Target, a bacterial YchJ-like middle NTF2-like domain-containing protein (possibly one domain of it): MKNCYCSSDRPFADCCQLFLEGKAKPSTAEALMRSRYSAYVTVDVAYLLKTTHPSTRKLHNAETIENWAKSNSWQRLEIISIVDGGEKDKQGIVEFKVFYLDSESKPQIHHERSNFAKELGKWFFVDGKIIEIII

Starting binder, a 119-residue nanobody: QVKLQESGGGLVQPGESLTLSCAVSVRSFRLYLLGWYRQAPGKQREMVASIISPDNANYLDSVKGRFTVSRDNTKNTVKLQMNSLKPEDTAIYYCNAQRLSFSVYNEYWGQGTQVTVSS

Computed backbone of the complex, before any changes:
């Protein structure tokens, strides 16, 4: 039994796999974010494009997404904060960190604050902002 | 503010070589997909080469075996070695940098450098 890539401590089969296979849809912005992280780990570009809001989807390049997903060794996801994004909400914000080894095997932390929107019962990733470390 | 500055373009004879270089002023340079694009008169801009790491580079089919893209993460530079140049390689060559992200990637372009291969 494999724990989910998204670090939820649930089995993958009972967590993100259901969403990636289309057997269920994420009911919250957090669930969508976790499933999108798992999609990067499994290089599921179709899922990533499908779950990006139509208004921003054209800004994303499938080849670029695939190359980045394949070039990194994904270690874990850490959810930092959530604003709204519940089952009854229509918007949500998820701030998170992803820990990974880059293409040169150097440890990296990707820190992002992402906006999500629900339309016609489906959550979509809209856009986000990288939070850079200021020293 | 991100700046990309190309250099190394010029006029050459068929069969000769050129090396293009691009200095990229960004923080966390290693997190960018770097590339070279070109645009010939009357044509759409096309990707020539892109690189994440020495083992992850992609090329336009017509330049495979002739062009080599490389990056130096210490100097924040990306280079395009162009060998066996042909008149059809004549174009303005643009440096491109794409910030890799889970969300909206940021894309930056240089001003371009002219490469002319005389016929």
């Amino acid at each position: 039994m494999k724990n989910c890539y998204c670090s939820s401590d649930r089995p993958f089969a009972d967590c993100c796999q259901l969403f990636l296979e289309g057997k269920a849809k994420p009911s919250t912005a957090e669930a969508l974010m976790r499933s999108r992280y798992s999609a990067y780990v499994t290089v599921d570009v179709a899922y990533l494009l499908k779950t990006t809001h139509p208004s921003t989807r054209k800004l994303h390049n499938a080849e670029t997404i695939e190359n980045w997903a394949k070039s990194n060794s994904w270690q874990r996801l850490e959810i930092i904060s959530i604003v709204d994004g519940g089952e009854k909400d229509k918007q949500g914000i998820v701030e998170f960190k992803v820990f990974y080894l880059d293409s040169e095997s150097k440890p990296q932390i990707h820190h992002e604050r992402s906006n999500f929107a629900k339309e016609l019962g489906k959550w979509f990733f809209v856009d986000g902002k990288i939070i850079e470390i200021i020293i | 503010q991100v700046k990309l500055q190309e250099s190394g373009g010029g006029l050459v004879q068929p069969g000769e070589s050129l090396t293009l270089s691009c200095a990229v002023s960004v923080r966390s340079f290693r997190l960018y997909l770097l590339g070279w694009y070109r645009q010939a008169p009357g044509k759409q801009r096309e990707m020539v080469a892109s690189i994440i790491s020495p083992d992850n580079a992609n090329y336009l089919d017509s330049v495979k075996g002739r062009f080599t893209v490389s990056r130096d993460n210490t100097k924040n530079t990306v280079k395009l070695q162009m060998n066996s140049l042909k008149p059809e390689d004549t174009a303005i060559y643009y440096c491109n940098a794409q910030r890799l992200s889970f969300s909206v990637y940021n894309e930056y372009w240089g001003q371009g450098t002219q490469v002319t291969v005389s016929s």

The site spans target helices, which supply Tyr40, Leu59, Glu63, Thr64, Asn67 and Trp68, and strands, which supply Trp74, Phe96, Val98, His110, Glu112, Phe125 and Ile130. Target loops add the acidic Glu104 and Glu132. At the start, the binder's CDR3 reaches in between helices and strands, CDR2 lies by target Asn67, and CDR1 meets target Glu104 and Gln108. Numbering is sequential along each chain, with no antibody scheme. Structures and outcomes alike come from computation, with nothing measured in a lab. Each step edits the incumbent, the best design so far.

Step 1 puts proline in place of binder Ser103, in CDR3: a predicted regression from the incumbent. The serine hydrogen-bonds to target Glu112, partly through backbone, and rests against Phe125 and Gly128. The proline variant cannot be placed reliably, so its contacts are unknown. Proline has no backbone NH and restricts the chain's shape, either of which may hurt here. Serine stays.

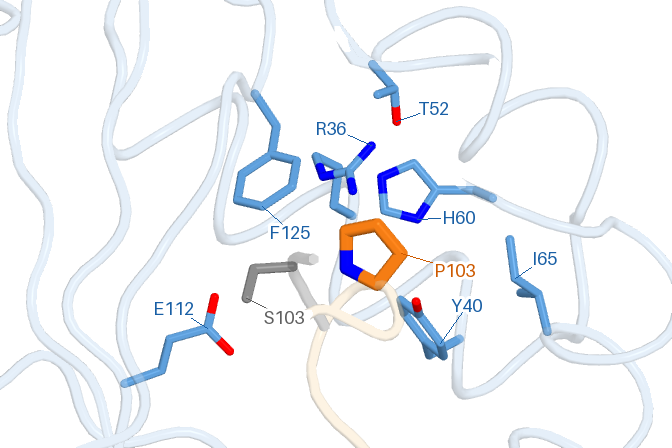
Proline in place of binder Ser103 near target Tyr40, Glu112 and Phe125, with the old side chain gray, the new one orange and target residues blue. The close-ups each come from a single predicted structure, whose polar contacts are dashed; the text goes by what most predictions agree on, which may be fewer bonds.

Step 2 builds a variant with lysine in place of binder Asn58, in CDR2, and it is predicted to be the stronger binder. The asparagine only grazes target Glu63 and Asn67. Lysine is longer and positively charged, and it forms a salt bridge with Glu63, the likely source of the gain. Lys58 is carried forward.

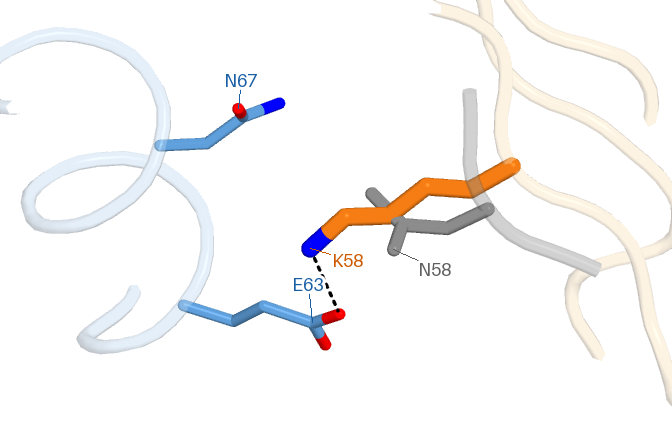
Lysine in place of binder Asn58, with target Glu63 and Asn67.

In step 3, glycine in place of binder Ser103 is expected to make binding tighter. Serine's hydrogen bonds to target Glu112 and Ser114 disappear, as do those from binder Ser101 to Glu112 and binder Phe102 to target Tyr40. Glycine just brushes target Tyr40, His60 and Phe125, while binder Lys58 settles against target Glu63. These contacts hardly explain the gain; a small, flexible residue may let the loop sit with less strain. Gly103 joins the incumbent.

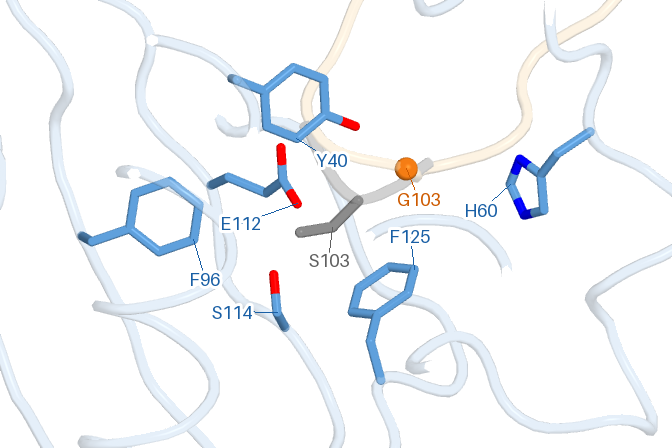
Glycine in place of binder Ser103, with target Tyr40, His60, Glu112, Ser114 and Phe125.

Given valine in place of its CDR2 residue Asn56 in step 4, the binder is predicted to bind about as before. Both residues only skim target Asn67, which may be why the switch from polar to nonpolar matters little. A hydrogen bond appears between binder Asn73 and target Glu104 without evident benefit. The incumbent stands.

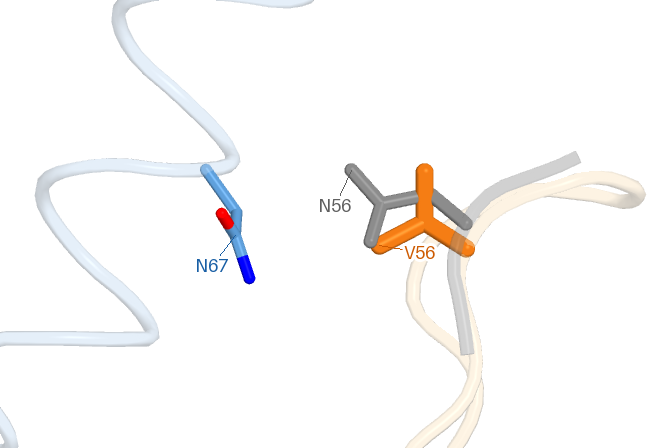
Valine in place of binder Asn56, beside target Asn67.

Step 5 puts asparagine in place of binder Ser28, in CDR1: a computed improvement on the incumbent. The serine has no lasting contact with the target, whereas asparagine hydrogen-bonds to target Glu132, probably because its amide reaches farther. Binder Lys58 loses its close fit against target Glu63. Asn28 is kept.

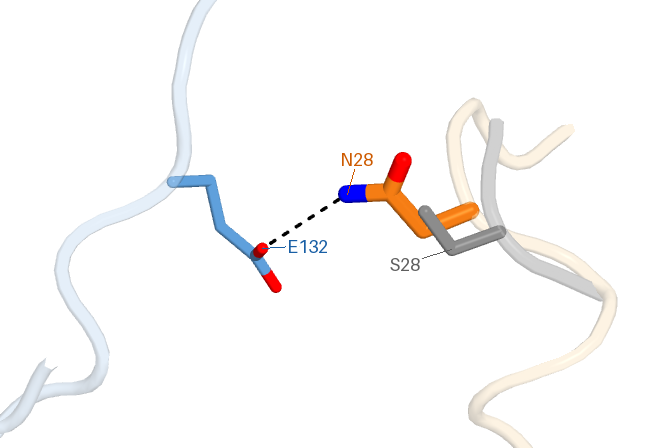
Asparagine in place of binder Ser28, with target Glu132.

The step 6 variant has serine in place of binder Gly103 and is modelled as a far weaker binder. Serine again hydrogen-bonds to target Glu112 and lies against Phe125 and Gly128, but neighbouring binder Val104 loses contact with target Glu112 and Gly128. Even a small side chain here seems to cost the loop more in fit than its hydrogen bonds repay. Glycine stays.

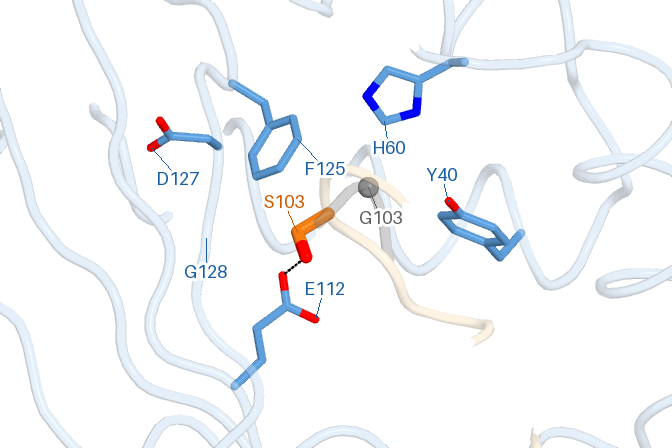
Serine in place of binder Gly103, with target Glu112, Phe125 and Gly128.

In step 7, lysine in place of binder Arg99, in CDR3, is expected to make binding much weaker. Arginine lies along target Ile130 and forms a salt bridge with Glu132. No dependable arrangement emerges for the lysine variant. Since the charge is unchanged, arginine's reach and flat guanidinium group are probably what matter. The edit is dropped.

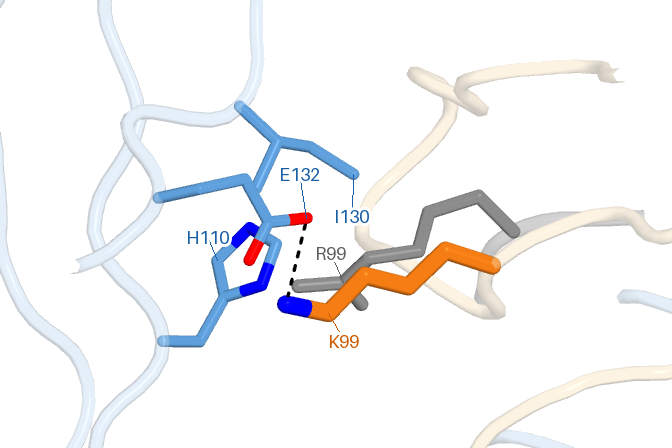
Lysine in place of binder Arg99, with target His110, Ile130 and Glu132.

Given aspartate in place of its CDR2 residue Ser53 in step 8, the binder is predicted to bind far worse. Either residue makes only light contact with target Ser103, but binder Arg30 and Leu31 lose their packing against target Lys106 and Gln108, respectively. A negative charge may be unwelcome near target Asp102 and Glu104, unsettling the adjacent CDR1. The incumbent is unchanged.

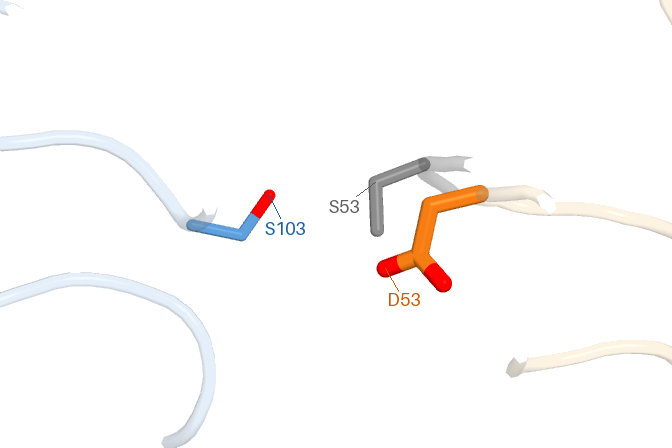
Aspartate in place of binder Ser53, beside target Ser103.

Step 9 puts glycine in place of binder Arg27, in CDR1: essentially no predicted change from the incumbent. Arginine merely grazes target Ile134, and glycine has no persistent contact, so this side chain appears to contribute little. The edit is not kept.

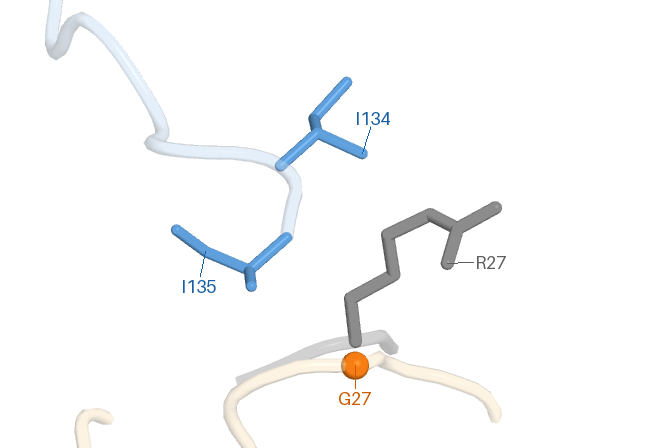
Glycine in place of binder Arg27, with target Ile134 and Ile135.

The step 10 variant, with histidine in place of binder Phe102 in CDR3, is computed to be much the weaker binder. Phenylalanine fills a pocket lined by target Tyr40, Trp68, Trp74, Phe96, Val98 and His110, and makes a backbone hydrogen bond to Glu112. How the histidine variant sits is uncertain. Its smaller, more polar ring is presumably a poor match for this largely aromatic, hydrophobic lining. Phe102 stays.

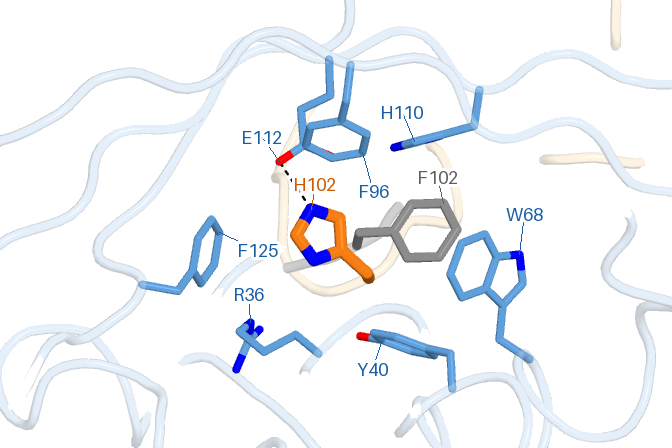
Histidine in place of binder Phe102, with target Tyr40, Trp68, Phe96 and His110.

In step 11, proline in place of binder Leu100, in CDR3, is expected to weaken binding greatly. Leucine rests on target Trp68, which proline scarcely reaches. Binder Asn28, Leu33 and Ile52 also lose contacts with target Glu132, Thr64 and Asn67, respectively, although binder Arg30 gains one with target Glu104. Such scattered losses suggest that proline alters the seating of the loops as well as removing hydrophobic surface. Leucine is retained.

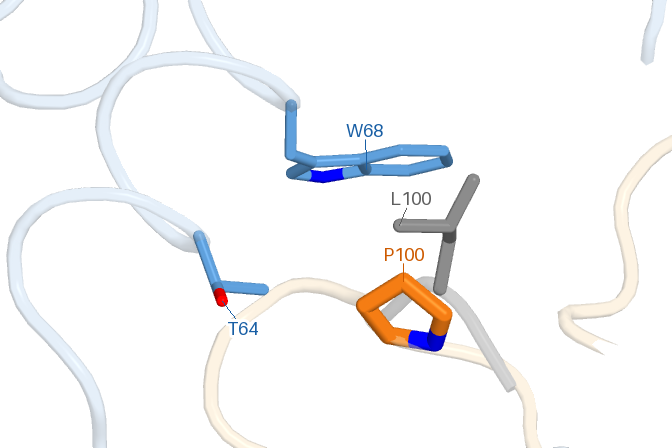
Proline in place of binder Leu100, with target Thr64 and Trp68.

Given leucine in place of its CDR2 residue Ile52 in step 12, the binder is predicted to bind better. Both isomers lie against target Asn67 and Trp68, so the contacts do not explain the difference. Branching farther from the backbone may fit this helix face more comfortably. Leu52 enters the incumbent.

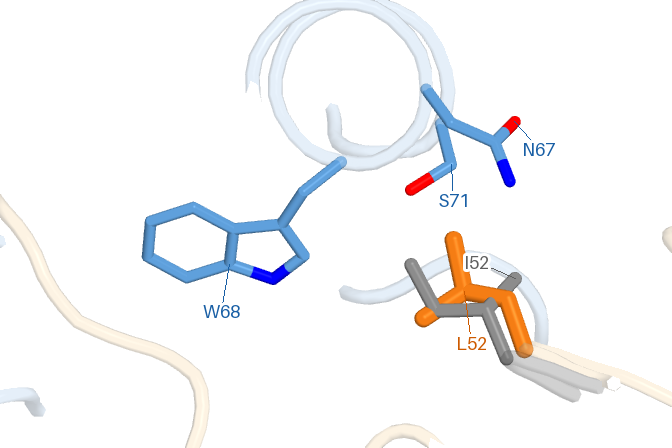
Leucine in place of binder Ile52, with target Asn67, Trp68 and Ser71.

Step 13 puts glutamate in place of binder Gln98, in CDR3: a large predicted regression. Glutamine makes only glancing contact with target Thr64, and the glutamate variant has no trustworthy placement. The side chains are nearly the same shape, so the new charge is the likely cause, perhaps through partial burial or repulsion from the acidic site. Gln98 stays.

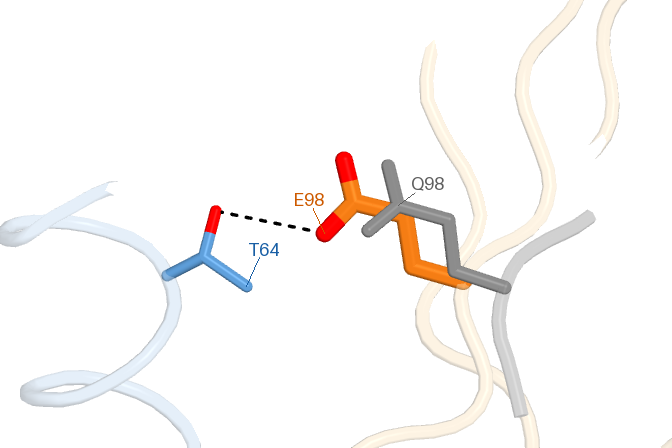
Glutamate in place of binder Gln98, beside target Thr64.

Step 14 makes four binder edits together: serine in place of Arg27, asparagine in place of Ser53, valine in place of Asn56 and, in CDR3, asparagine in place of Tyr105. The variant is predicted to be the stronger binder. Ser27 gives up arginine's faint contact with target Ile133. Asn53 hydrogen-bonds to target Ser71 and sits more closely against target Ser103 than serine does. Val56 trades a hydrogen bond to target Asn67 for packing against it. Asn105 loses tyrosine's contact with target Leu59 and only skims Thr64.

Elsewhere, binder Phe102 and Gly103 gain backbone hydrogen bonds to target Tyr40 and Glu112, respectively, and binder Lys58 again lies against target Glu63. Binder Arg30 is relieved of a like-charge approach to target Lys106, while binder Leu33 and Leu52 loosen from target Thr64 and Trp68. Asn53's new contacts are a plausible contributor, but no edit can be credited alone. All four are carried forward.

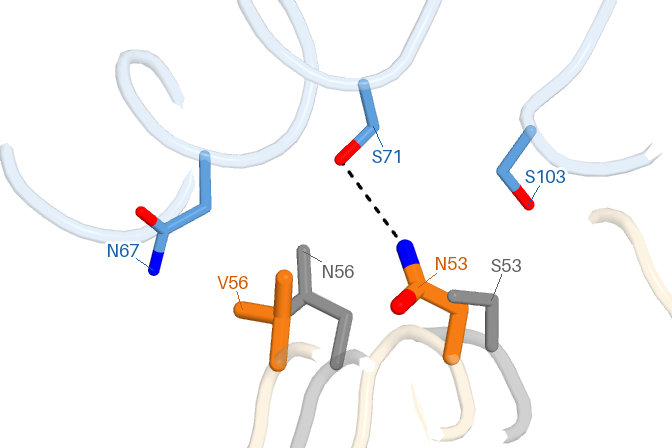
Valine in place of binder Asn56 and asparagine in place of binder Ser53, with target Asn67, Ser71 and Ser103.

In step 15, arginine in place of binder Val104, in CDR3, is expected to leave binding about the same. Both residues contact target Leu59 and Asp127 and make a backbone hydrogen bond to the latter. Arginine adds a salt bridge with Asp127 but loses contact with target His60, and binder Ser101 gains a hydrogen bond to target Glu112. The gains and the loss may cancel. Valine stays.

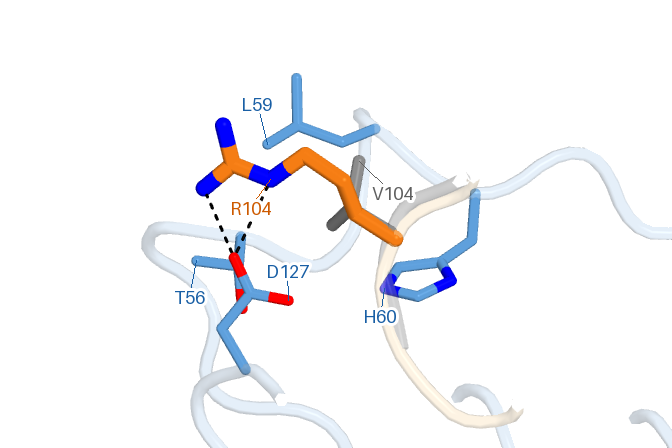
Arginine in place of binder Val104, with target Leu59, His60 and Asp127.

Given isoleucine in place of its CDR2 residue Ala57 in step 16, the binder is predicted to bind much as before. Neither residue keeps contact with the target, so the added hydrophobic bulk apparently has nothing there to meet. The incumbent stands.

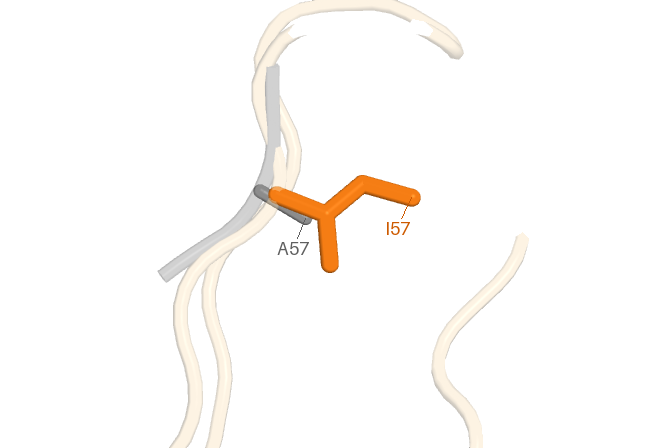
Isoleucine in place of binder Ala57, with no target residue close enough to draw.

Step 17 puts isoleucine in place of binder Leu33, in CDR1: a large computed regression. Leucine lightly touches target Thr64, and isoleucine has no stable target contact. In CDR2, binder Leu52 parts from target Asn67, and binder Asn53 from target Ser71 and Ser103. Binder Arg30 also comes near the like-charged target Lys106. New contacts from binder Tyr32 to target Glu132 and binder Asn106 to target Ile130 do not compensate. Leu33 may support the neighbouring loops in a way its isomer cannot, and it is retained.

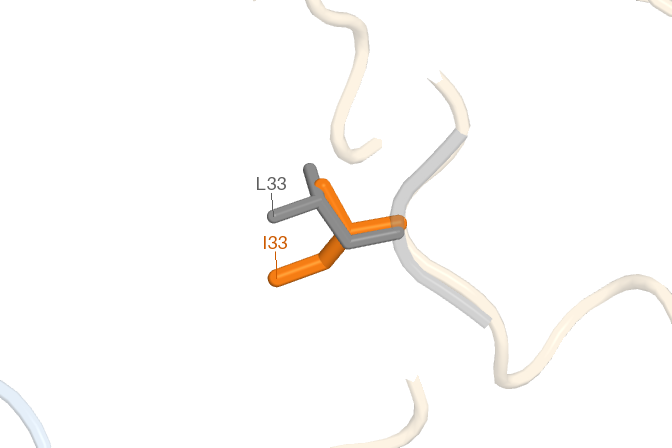
Isoleucine in place of binder Leu33, with the old binder laid onto the new pose and no target residue close enough to draw.

The step 18 variant, with tyrosine in place of binder Arg99, is modelled as a far weaker binder. Tyrosine still lies against target Ile130 but cannot form the salt bridge with Glu132. The binder shifts, and its Asn53, Asn73 and Gly103 lose hydrogen bonds to target Ser71, Glu104 and Glu112, respectively. Together with the lysine result, this suggests that the position needs both arginine's charge and its shape. The edit is dropped.

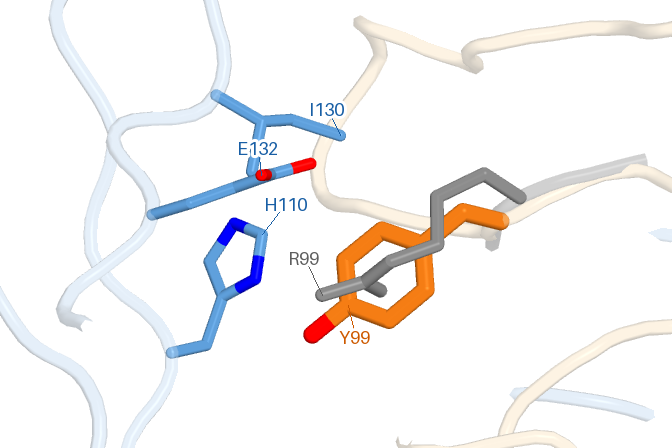
Tyrosine in place of binder Arg99, with target His110, Ile130 and Glu132.

The best design overall is the incumbent from step 14, which differs from the start by Ser27, Asn28, Leu52, Asn53, Val56, Lys58, Gly103 and Asn105. It is predicted to bind far better than the starting binder, and its interface is modelled with confidence.

Final binder: QVKLQESGGGLVQPGESLTLSCAVSVSNFRLYLLGWYRQAPGKQREMVASILNPDVAKYLDSVKGRFTVSRDNTKNTVKLQMNSLKPEDTAIYYCNAQRLSFGVNNEYWGQGTQVTVSS

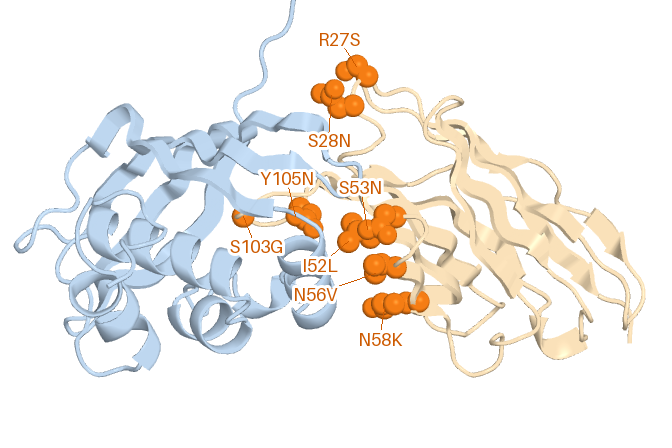
The whole final complex, with the target pale blue, the binder pale orange and side chains that differ from the start as orange spheres.

The predictions favor a binder anchored by CDR3: phenylalanine at 102 in the target's aromatic pocket, leucine at 100 against target Trp68, and arginine at 99 spanning target Ile130 and Glu132. At binder position 103 they prefer glycine, even over a hydrogen-bonding serine. Position 104 accepts valine or arginine beside target Asp127.

Around that anchor, they favor binder Leu52 against target Asn67 and binder Lys58 paired with target Glu63. Binder Asn53 and Val56 fit well, though their benefit is seen only within a group of edits. Binder Asn28 helps when introduced, but its hydrogen bond is not among the final contacts. Binder Arg30 and Leu31 hold the edge at target Glu104 and Gln108, with no alternatives tested, while positions 27 and 57 appear tolerant.

The predictions disfavor new negative charge at binder positions 53 and 98, proline at 100 or 103, and tyrosine at 99. They also disfavor some swaps that look conservative: lysine at 99, histidine at 102, and isoleucine at 33, where leucine seems to matter despite hardly meeting the target.